# Covering a Strand Face and a Loop on a Phage Baseplate Protein

The target is a BppU family phage baseplate upper protein from Peptostreptococcaceae, or perhaps one domain of it. Its site poses a mixed chemical problem. The strands offer nonpolar side chains, including Ile9, Ile38, Leu76 and Ile84, but lysines 40 and 74 sit among them. Beside the strands, the loop from Met1 to Leu7 mixes greasy and polar residues and exposes backbone that can hydrogen bond. A binder must cover the first region, answer the charges and follow the loop.

The structures and outcomes below are all computed by models; none is an experimental finding.

Target sequence: MFKNNLLRIFTIDVDMKTIGKNINTKALFNTKDYKTSILKFNLSMDNKPLDISNCKVIVRILKGNKDKVEIEGKILDAENGVVIVGLNKRALECIGENWVELLVQYNEQKLYSPRMYYTVSNNIYGKGDA

The starting binder is an 82-residue helical minibinder. Its helices 1 and 2 lie over the strands, while the loop before helix 3 and the C-terminal end meet the target's N-terminal loop.

Starting binder sequence: GPKEISELLEDPAMVLLVGVLDELAKIVAKQSGGDPDALKRLSIPEQRELVREYMDNNPKLRKKFSTEQILEKFDILMKNIH

Predicted structure:
């Protein structure tokens, strides 16, 4: 059907030292988006890329309907703190703001990102310019 | 059959390919006067050749996966989204 590259990659710069902020990632999706939705996080601390070598990263999503989705973040560039995650159907099914935090784990140490959100719109003629 | 993008990203080579495509999108957009969709307007074979050139010019990336491994993943990715 489609003969073009429809992949959407939204890049979010995340300062892990930020506390108490609600960050609009500006990532905008449709509930019917399928096979195309990627978030890319550039993690920093103290104005430097955060080295996440040997860390596990969990992308924790809280949807407006209280459903939770956890997806393992895939480390693209560990020394520079670059993580990607593909959003599945469960992550895209709830219209409105969907809340995200990253949990970075190294042994028993845990570090949480600031709270972020991405926005999902319906597919009825859409709010099109999202 | 077709897979969710989250399932494809279980493969580290696919993860690297996504990173390459994101960087290429920025490069091509800059060359086109800031059109954020400039890469996607190219034909799939043209995009594939840009991936080849990017990999060939980046020895650090070739330490992880060869150019041909990444091109194989490009073909899988494009087939999966059709």
């Amino acid at each position: 059907m489609f003969k073009n590259n429809l992949l959407r990659i939204f890049t979010i710069d995340v300062d892990m030292k930020t506390i108490g902020k609600n960050i609009n990632t500006k990532a905008l999706f449709n509930t019917k988006d399928y096979k195309t939705s990627i978030l890319k996080f550039n993690l920093s601390m103290d104005n430097k890329p955060l080295d996440i070598s040997n860390c596990k990263v969990i992308v924790r999503i809280l949807k407006g309907n209280k459903d939770k989705v956890e997806i393992e973040g895939k480390i693209l560039d560990a020394e520079n703190g670059v993580v990607i995650v593909g959003l599945n159907k469960r992550a895209l099914e709830c219209i409105g703001e969907n809340w995200v935090e990253l949990l970075v784990q190294y042994n028993e140490q845990k570090l949480y990102s600031p709270r972020m959100y991405y926005t999902v719109s319906n597919n009825i003629y859409g709010k099109g310019d999202a | 059959g077709p897979k969710e993008i989250s399932e494809l990203l279980e493969d580290p080579a696919m993860v690297l390919l996504v990173g390459v495509l994101d960087e290429l999108a920025k490069i091509v957009a800059k060359q086109s006067g800031g059109d954020p969709d400039a890469l996607k307007r190219l034909s799939i074979p043209e995009q594939r050749e840009l991936v080849r050139e990017y990999m060939d010019n980046n020895p650090k990336l070739r330490k992880k996966f060869s150019t041909e491994q990444i091109l194989e993943k490009f073909d899988i990715l494009m087939k999966n989204i059709h």

Every swap below is in the binder, and each variant is compared with the current lead.

## Aspartate 22 to glutamate, glutamate 23 to serine

Two neighboring acids on helix 2 change together: one grows longer, the other loses its charge. Does the pair help?

Prediction: the variant is inferior by the score, so the start remains the lead. Glutamate 22 keeps aspartate's salt bridge with target Lys40 and its packing on Ile9. Glutamate 23 also paired with Lys40, but serine 23 has no steady contact, probably because it carries no charge to offer the lysine.

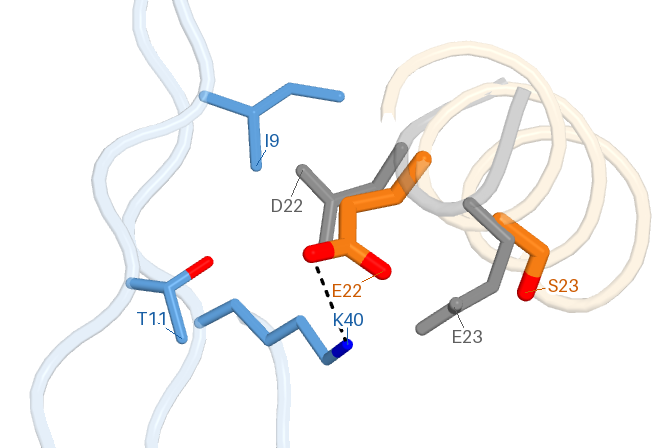
Close-up of aspartate 22 to glutamate and glutamate 23 to serine, with the old side chains gray, the new ones orange and target residues Ile9, Thr11 and Lys40 blue. Here and below, any dashes link polar atoms that lie close in one sampled model; only those that persist from model to model count as bonds in the text.

## Valine 15 to tyrosine

Valine 15 sits on helix 2, over the strands. Can a large aromatic ring take its place?

Prediction: computed binding goes down, and valine stays. Tyrosine touches the same target residues as valine did: Lys74, Leu76 and Ile84. The contacts therefore explain little; the ring's extra size may fit poorly here.

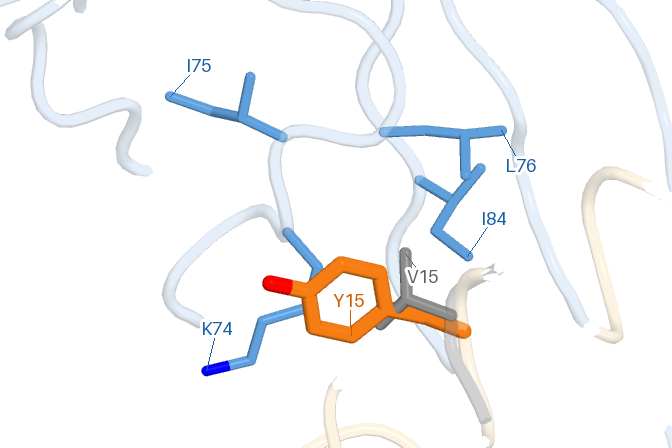
Close-up of valine 15 to tyrosine, with target residues Lys74, Ile75, Leu76 and Ile84.

## Serine 6 to glycine, methionine 78 to glutamine

One swap trims helix 1; the other makes a helix 5 side chain polar. What does the combination do?

Prediction: this variant is less likely to bind, by the model, and is set aside. Serine 6 packed on target Gly86, and glycine has no side chain to do so. Methionine 78 packed on Asn5, whereas glutamine only grazes Phe2 and Asn4. Less side-chain packing may be the cost, though the two swaps can't be separated.

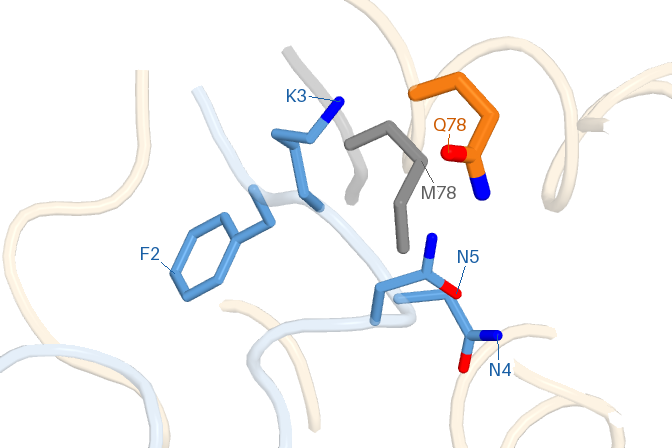
Close-up of methionine 78 to glutamine, with target residues Phe2, Lys3, Asn4 and Asn5.

## Glycine 19 to valine, isoleucine 81 to phenylalanine

Helix 2 gains a side chain where it had none, and an isoleucine near the C-terminus becomes aromatic. Is there room for both?

Prediction: the variant is far inferior by the score, and the lead is unchanged. The model no longer settles on a binding pose, so there are no new contacts to read. In the lead, glycine 19 lies lightly against target Leu76 and isoleucine 81 packs on Lys35. Both swaps add bulk, which may be the problem, but neither is tested alone.

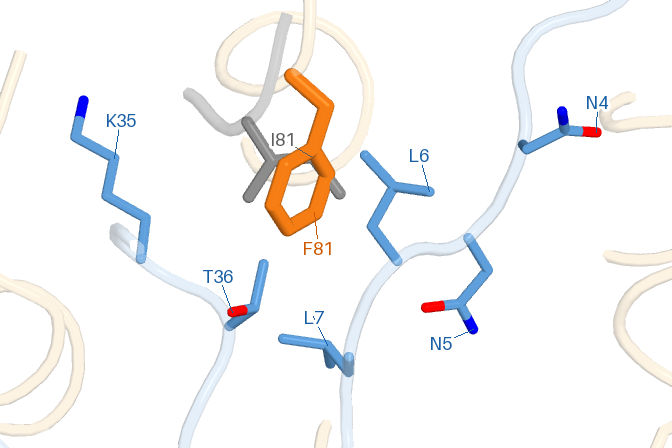
Close-up of isoleucine 81 to phenylalanine, with target residues Asn4, Asn5, Leu6, Leu7, Lys35 and Thr36.

## Glutamate 4 to proline, histidine 82 to asparagine

These swaps sit at opposite ends of the chain, in the loop before helix 1 and at the C-terminal residue. How does the pair fare?

Prediction: computed binding goes up, and both swaps are carried forward. Glutamate 4 gives up its packing on target Asn88 and its hydrogen bond to the backbone of Lys89; proline packs on Tyr34 instead. Asparagine 82 still packs on Phe2 and Lys3, and its side chain bonds to the backbone of Asn4 rather than Lys3. Isoleucine 5 also gains packing on Leu7 and a backbone pairing with Tyr34. The closer fit around isoleucine 5 may matter, but the gain belongs to the pair.

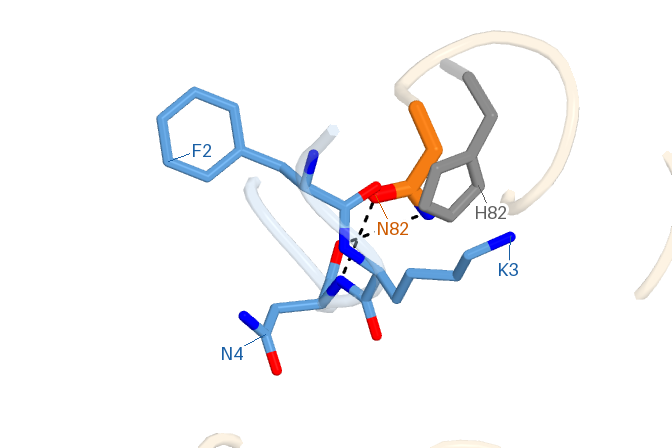
Close-up of histidine 82 to asparagine, with target residues Phe2, Lys3 and Asn4.

## Isoleucine 5 to valine, glycine 19 to proline

Here a helix 1 side chain shrinks slightly while glycine 19 is replaced again. Can the current lead absorb both?

Prediction: no; the variant is far less likely to bind, by the model, and the lead stands. No dependable pose emerges. At stake was isoleucine 5's packing on target Leu7, Lys35, Ile38 and Gly86. Valine is shorter and could reach less of this, while proline adds bulk at position 19; the blame can't be divided.

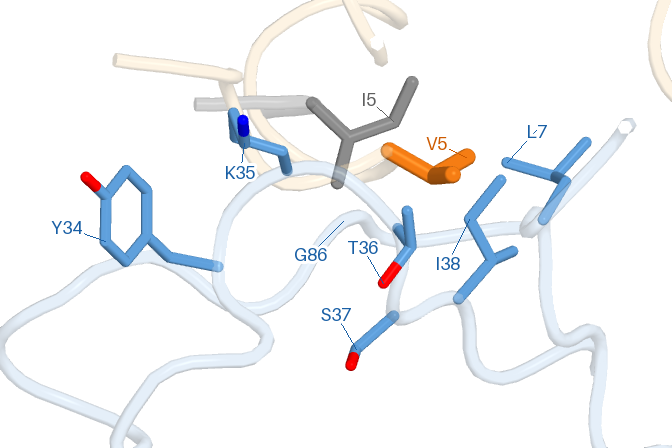
Isoleucine 5 to valine laid onto the earlier design's pose, with target residues Leu7, Tyr34, Lys35, Thr36, Ser37, Ile38 and Gly86.

## Lysine 40 to tyrosine, leucine 77 to tyrosine

Two tyrosines now face the target's N-terminal loop, one from the binder's loop before helix 3 and one from helix 5. Do they improve matters?

Prediction: the score is about level, so the lead is kept. Tyrosine 40 packs on target Lys3, Asn5 and Leu7, and tyrosine 77 hydrogen bonds to Asn5 and to the backbone of Leu7. Elsewhere, isoleucine 5 loses Leu7, leucine 9 loses Ile38 and isoleucine 81 loses Leu6. The new aromatic and polar contacts may simply offset those losses.

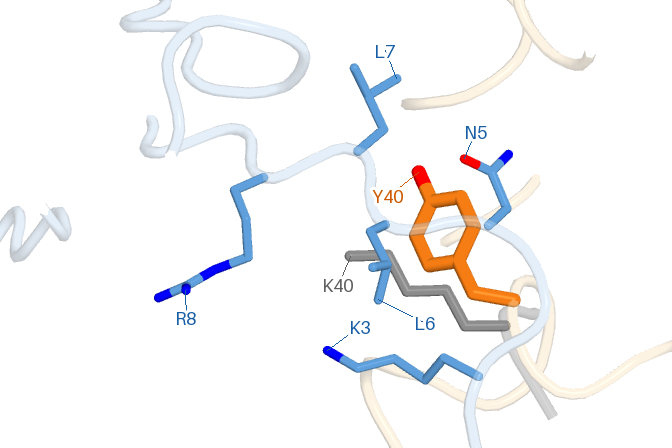
Close-up of lysine 40 to tyrosine, with target residues Lys3, Asn5, Leu6, Leu7 and Arg8.

## Proline 4 to valine, isoleucine 81 to valine

Both ends of the binder receive valine. Is a smaller side chain enough at position 81, and does position 4 need its proline?

Prediction: computed binding drops sharply, and neither swap is kept. Valine 4 still packs on target Tyr34 and adds Asn88. Isoleucine 81 packed on Asn5, Leu6, Lys35 and Thr36, but valine retains only Thr36. Valine's smaller size plausibly accounts for that loss of contact, though the paired swap clouds the verdict.

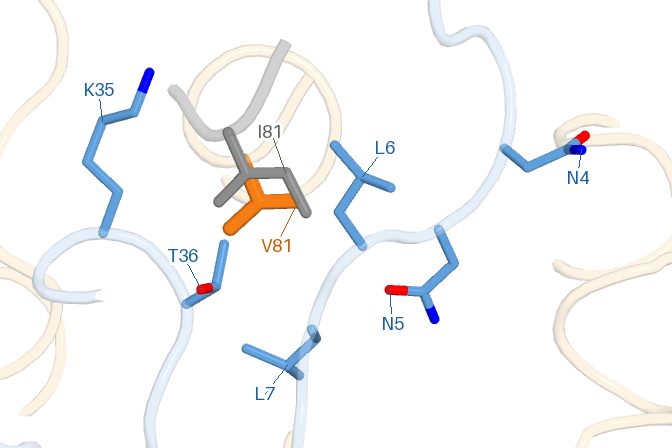
Close-up of isoleucine 81 to valine, with target residues Asn4, Asn5, Leu6, Leu7, Lys35 and Thr36.

## Glycine 19 to leucine, lysine 26 to leucine

Lysine 26 on helix 2 has its positive charge near target Lys40. Does removing it help when glycine 19 also becomes leucine?

Prediction: the variant is far inferior by the score and is discarded. The pose is lost, so any relief from the like charges can't be seen. Leucine adds bulk at position 19, beside Leu76, which may outweigh it.

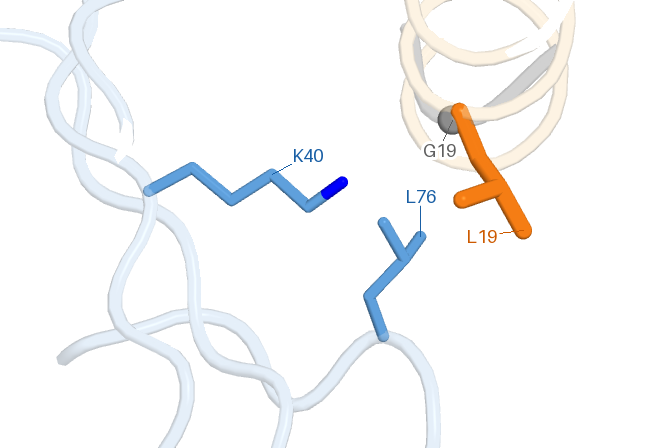
Close-up of glycine 19 to leucine, with target residues Lys40 and Leu76.

## Valine 15 to glutamate

Target Lys74 lies close to position 15. Would an acid there be a good partner for it?

Prediction: the variant is much less likely to bind, by the model, and valine remains. Without a trustworthy pose, no salt bridge can be claimed. Valine 15 also packs on Leu76 and Ile84, and a charged group is probably a poor match for those nonpolar side chains.

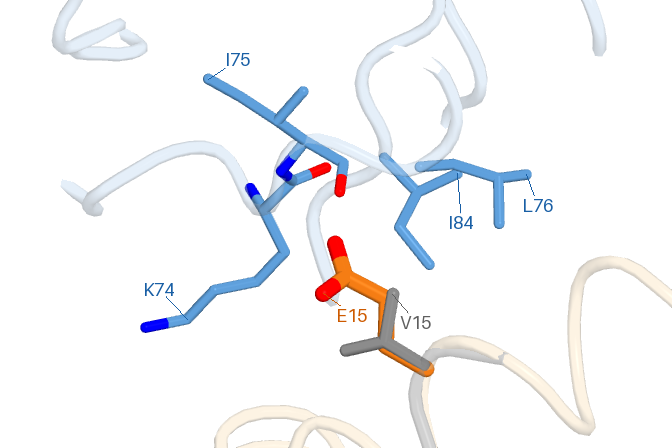
Valine 15 to glutamate laid onto the earlier design's pose, with target residues Lys74, Ile75, Leu76 and Ile84.

## Valine 15 to tyrosine, leucine 77 to valine

Tyrosine returns at position 15, now with a smaller side chain on helix 5. Does the company change its fortunes?

Prediction: computed binding falls a long way, and the lead holds. The model finds no reliable pose. Leucine 77 only brushes target Leu7 in the lead, so its contacts don't explain so large a drop. Tyrosine's size may again be a burden, but the pairing leaves this open.

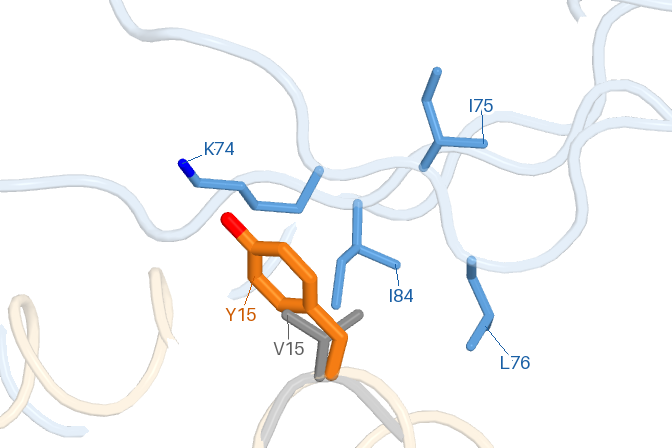
Valine 15 to tyrosine laid onto the earlier design's pose, with target residues Lys74, Ile75, Leu76 and Ile84.

## Valine 18 to leucine

Valine 18 is on the strand-facing side of helix 2. Does a slightly larger nonpolar side chain fill the site better?

Prediction: it is far inferior by the score, and valine is retained. Valine 18 packs on target Ile38 and Ile84; with leucine, the pose dissolves. Polarity is unchanged, so the added size is the likelier culprit.

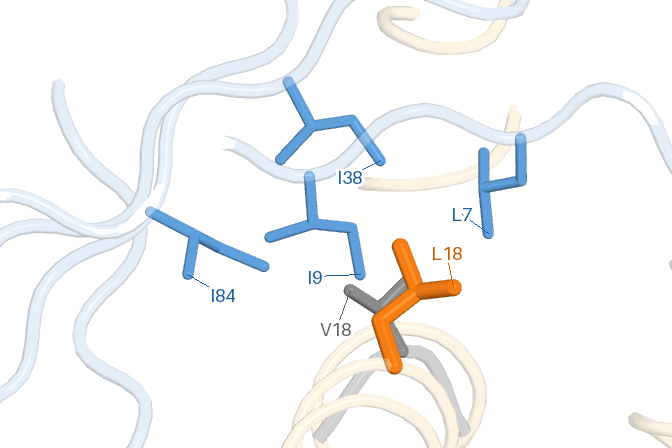
Close-up of valine 18 to leucine, with target residues Leu7, Ile9, Ile38 and Ile84.

## Proline 4 to aspartate, lysine 40 to asparagine

An acid enters the N-terminal loop, and a long charged side chain becomes a short neutral one. What follows?

Prediction: the variant is less likely to bind, by the model, and the lead survives. Aspartate 4 trades target Tyr34 for Asn88. Asparagine 40 still packs on Asn5 but loses lysine's hydrogen bond to the backbone of Leu7, perhaps because it is shorter. Isoleucine 5 also loses Leu7 and its backbone pairing with Tyr34. The swaps share the result.

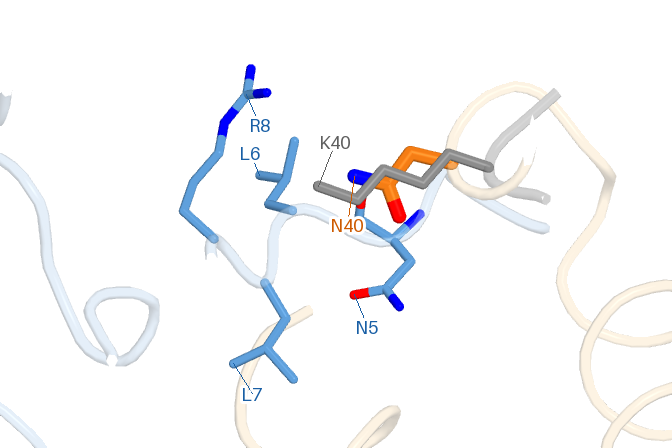
Close-up of lysine 40 to asparagine, with target residues Asn5, Leu6, Leu7 and Arg8.

## Lysine 40 to arginine

Now position 40 changes alone and keeps its positive charge. Does arginine do anything lysine doesn't?

Prediction: the variant is superior by the score and becomes the current lead. Lysine's packing on target Asn5 and its bond to the backbone of Leu7 give way to packing on Leu6 and a hydrogen bond from arginine's own backbone to Asn4. This comes despite a like charge nearby, on Arg8. Arginine's larger side chain may cover Leu6 better.

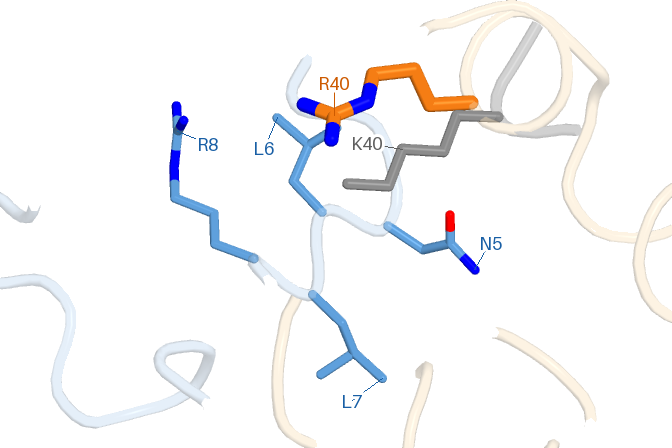
Close-up of lysine 40 to arginine, with target residues Asn5, Leu6, Leu7 and Arg8.

## Valine 15 to alanine, leucine 77 to phenylalanine

Position 15 shrinks while position 77 grows. Can one make up for the other?

Prediction: computed binding collapses, and both swaps are dropped. No pose can be trusted. Valine 15 packs on target Lys74, Leu76 and Ile84, and leucine 77 on Leu7. Alanine is smaller and may leave the strands less well covered, but phenylalanine could equally be at fault.

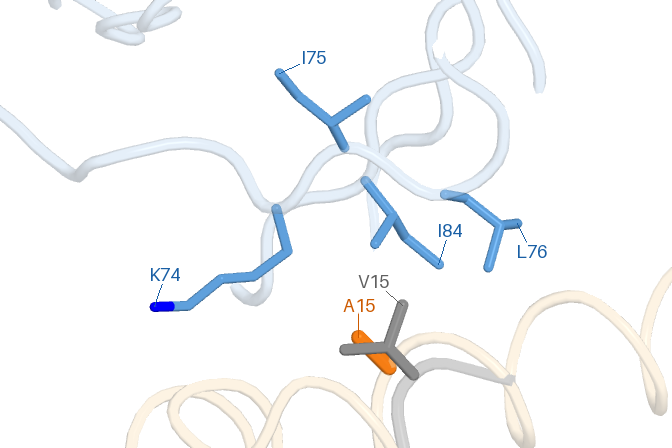
Close-up of valine 15 to alanine, with target residues Lys74, Ile75, Leu76 and Ile84.

## Leucine 21 to glutamine, glutamine 47 to isoleucine

Helix 2 gains a polar side chain and helix 3 loses one. Is the exchange worthwhile?

Prediction: the variant is more likely to bind, by the model, and both swaps are carried forward. Leucine 21 barely met target Leu7; glutamine packs on Leu6 and Leu7 and hydrogen bonds to the backbone of Leu7. Isoleucine 47 gives up glutamine's bond to Asn5 and packs on Asn4 and Leu6. Each polarity seems to suit its new surroundings, though only the pair is tested.

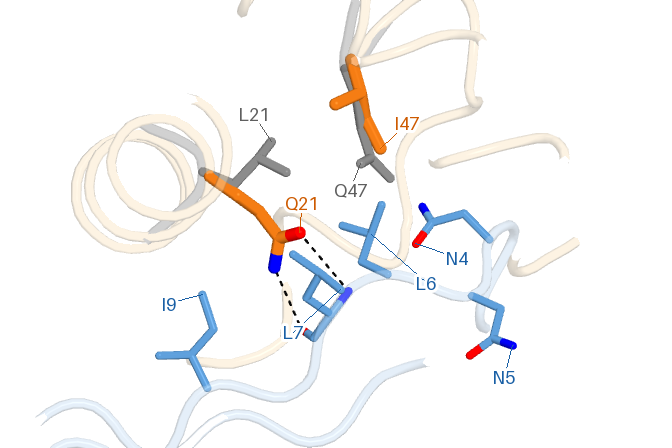
Close-up of leucine 21 to glutamine and glutamine 47 to isoleucine, with target residues Asn4, Asn5, Leu6, Leu7 and Ile9.

## Arginine 41 to serine

Arginine 41 follows the improved position 40 in the loop. Is its long side chain needed?

Prediction: there is no real change in score, and arginine stays. Arginine 41 packs on target Phe2, while the smaller serine hardly meets Met1 and Phe2. Backbone hydrogen bonds from leucine 39 and arginine 40 to Asn4 also disappear. The contacts don't show why these losses cost so little.

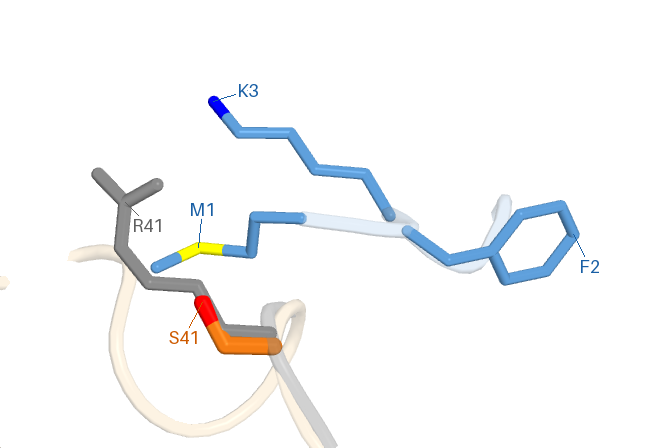
Close-up of arginine 41 to serine, with target residues Met1, Phe2 and Lys3.

## Leucine 9 to phenylalanine

Leucine 9 faces the strands from helix 1. Would an aromatic ring cover them better?

Prediction: the variant is far inferior by the score, and leucine is kept. Leucine 9 packs on target Ile84, but with phenylalanine the model offers no firm pose. The ring's greater bulk may not fit.

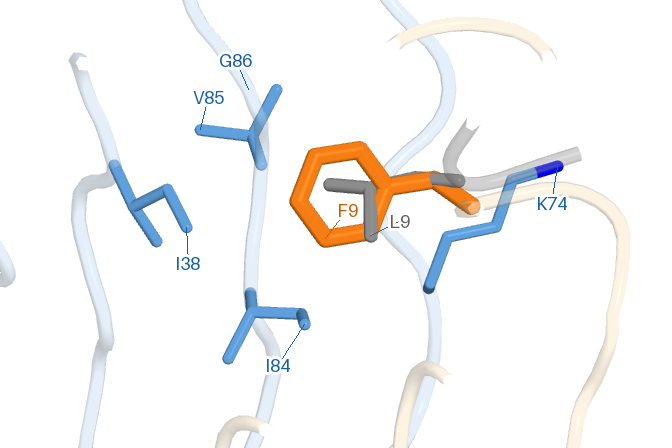
Close-up of leucine 9 to phenylalanine, with target residues Ile38, Lys74, Ile84, Val85 and Gly86.

## The overall best

The best design is the lead carrying proline 4, glutamine 21, arginine 40, isoleucine 47 and asparagine 82. By the score it is far superior to the start, and its modelled interface is confident.

Final binder sequence: GPKPISELLEDPAMVLLVGVQDELAKIVAKQSGGDPDALRRLSIPEIRELVREYMDNNPKLRKKFSTEQILEKFDILMKNIN

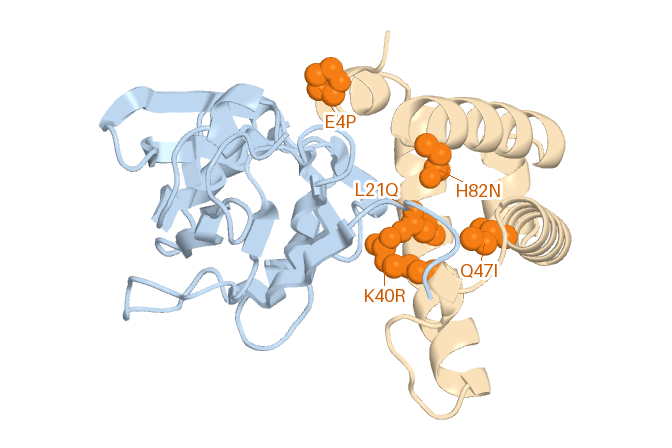
The whole final complex, with the target pale blue, the binder pale orange and the side chains that differ from the start shown as orange spheres.

## What this target wants from a binder

Over the strands, the predictions favor nonpolar side chains of closely matched size: leucine 9, valine 15 and valine 18. Single swaps to phenylalanine at 9, glutamate or tyrosine at 15, and leucine at 18 all lose. Isoleucine at 5 and 81 also looks well suited, though its replacements were tested only in pairs. Glycine 19 is best left alone: valine, proline and leucine all fail there, each alongside another swap.

For the lysines, acids are the natural partners. In the final model, glutamate 10 pairs with target Lys74 and aspartate 22 with Lys40. Glutamate 10 was never varied, and the value of glutamate 23 is unsettled, since its salt bridge is absent from the final model.

Along the target's N-terminal loop, the predictions favor arginine at 40, the one gain isolated to a single swap. Glutamine 21 with isoleucine 47, and proline 4 with asparagine 82, are supported as pairs. Position 41 tolerates serine.

What to avoid, by these predictions, is charge or extra bulk against the strands, and the assumption that more contacts must mean a better binder.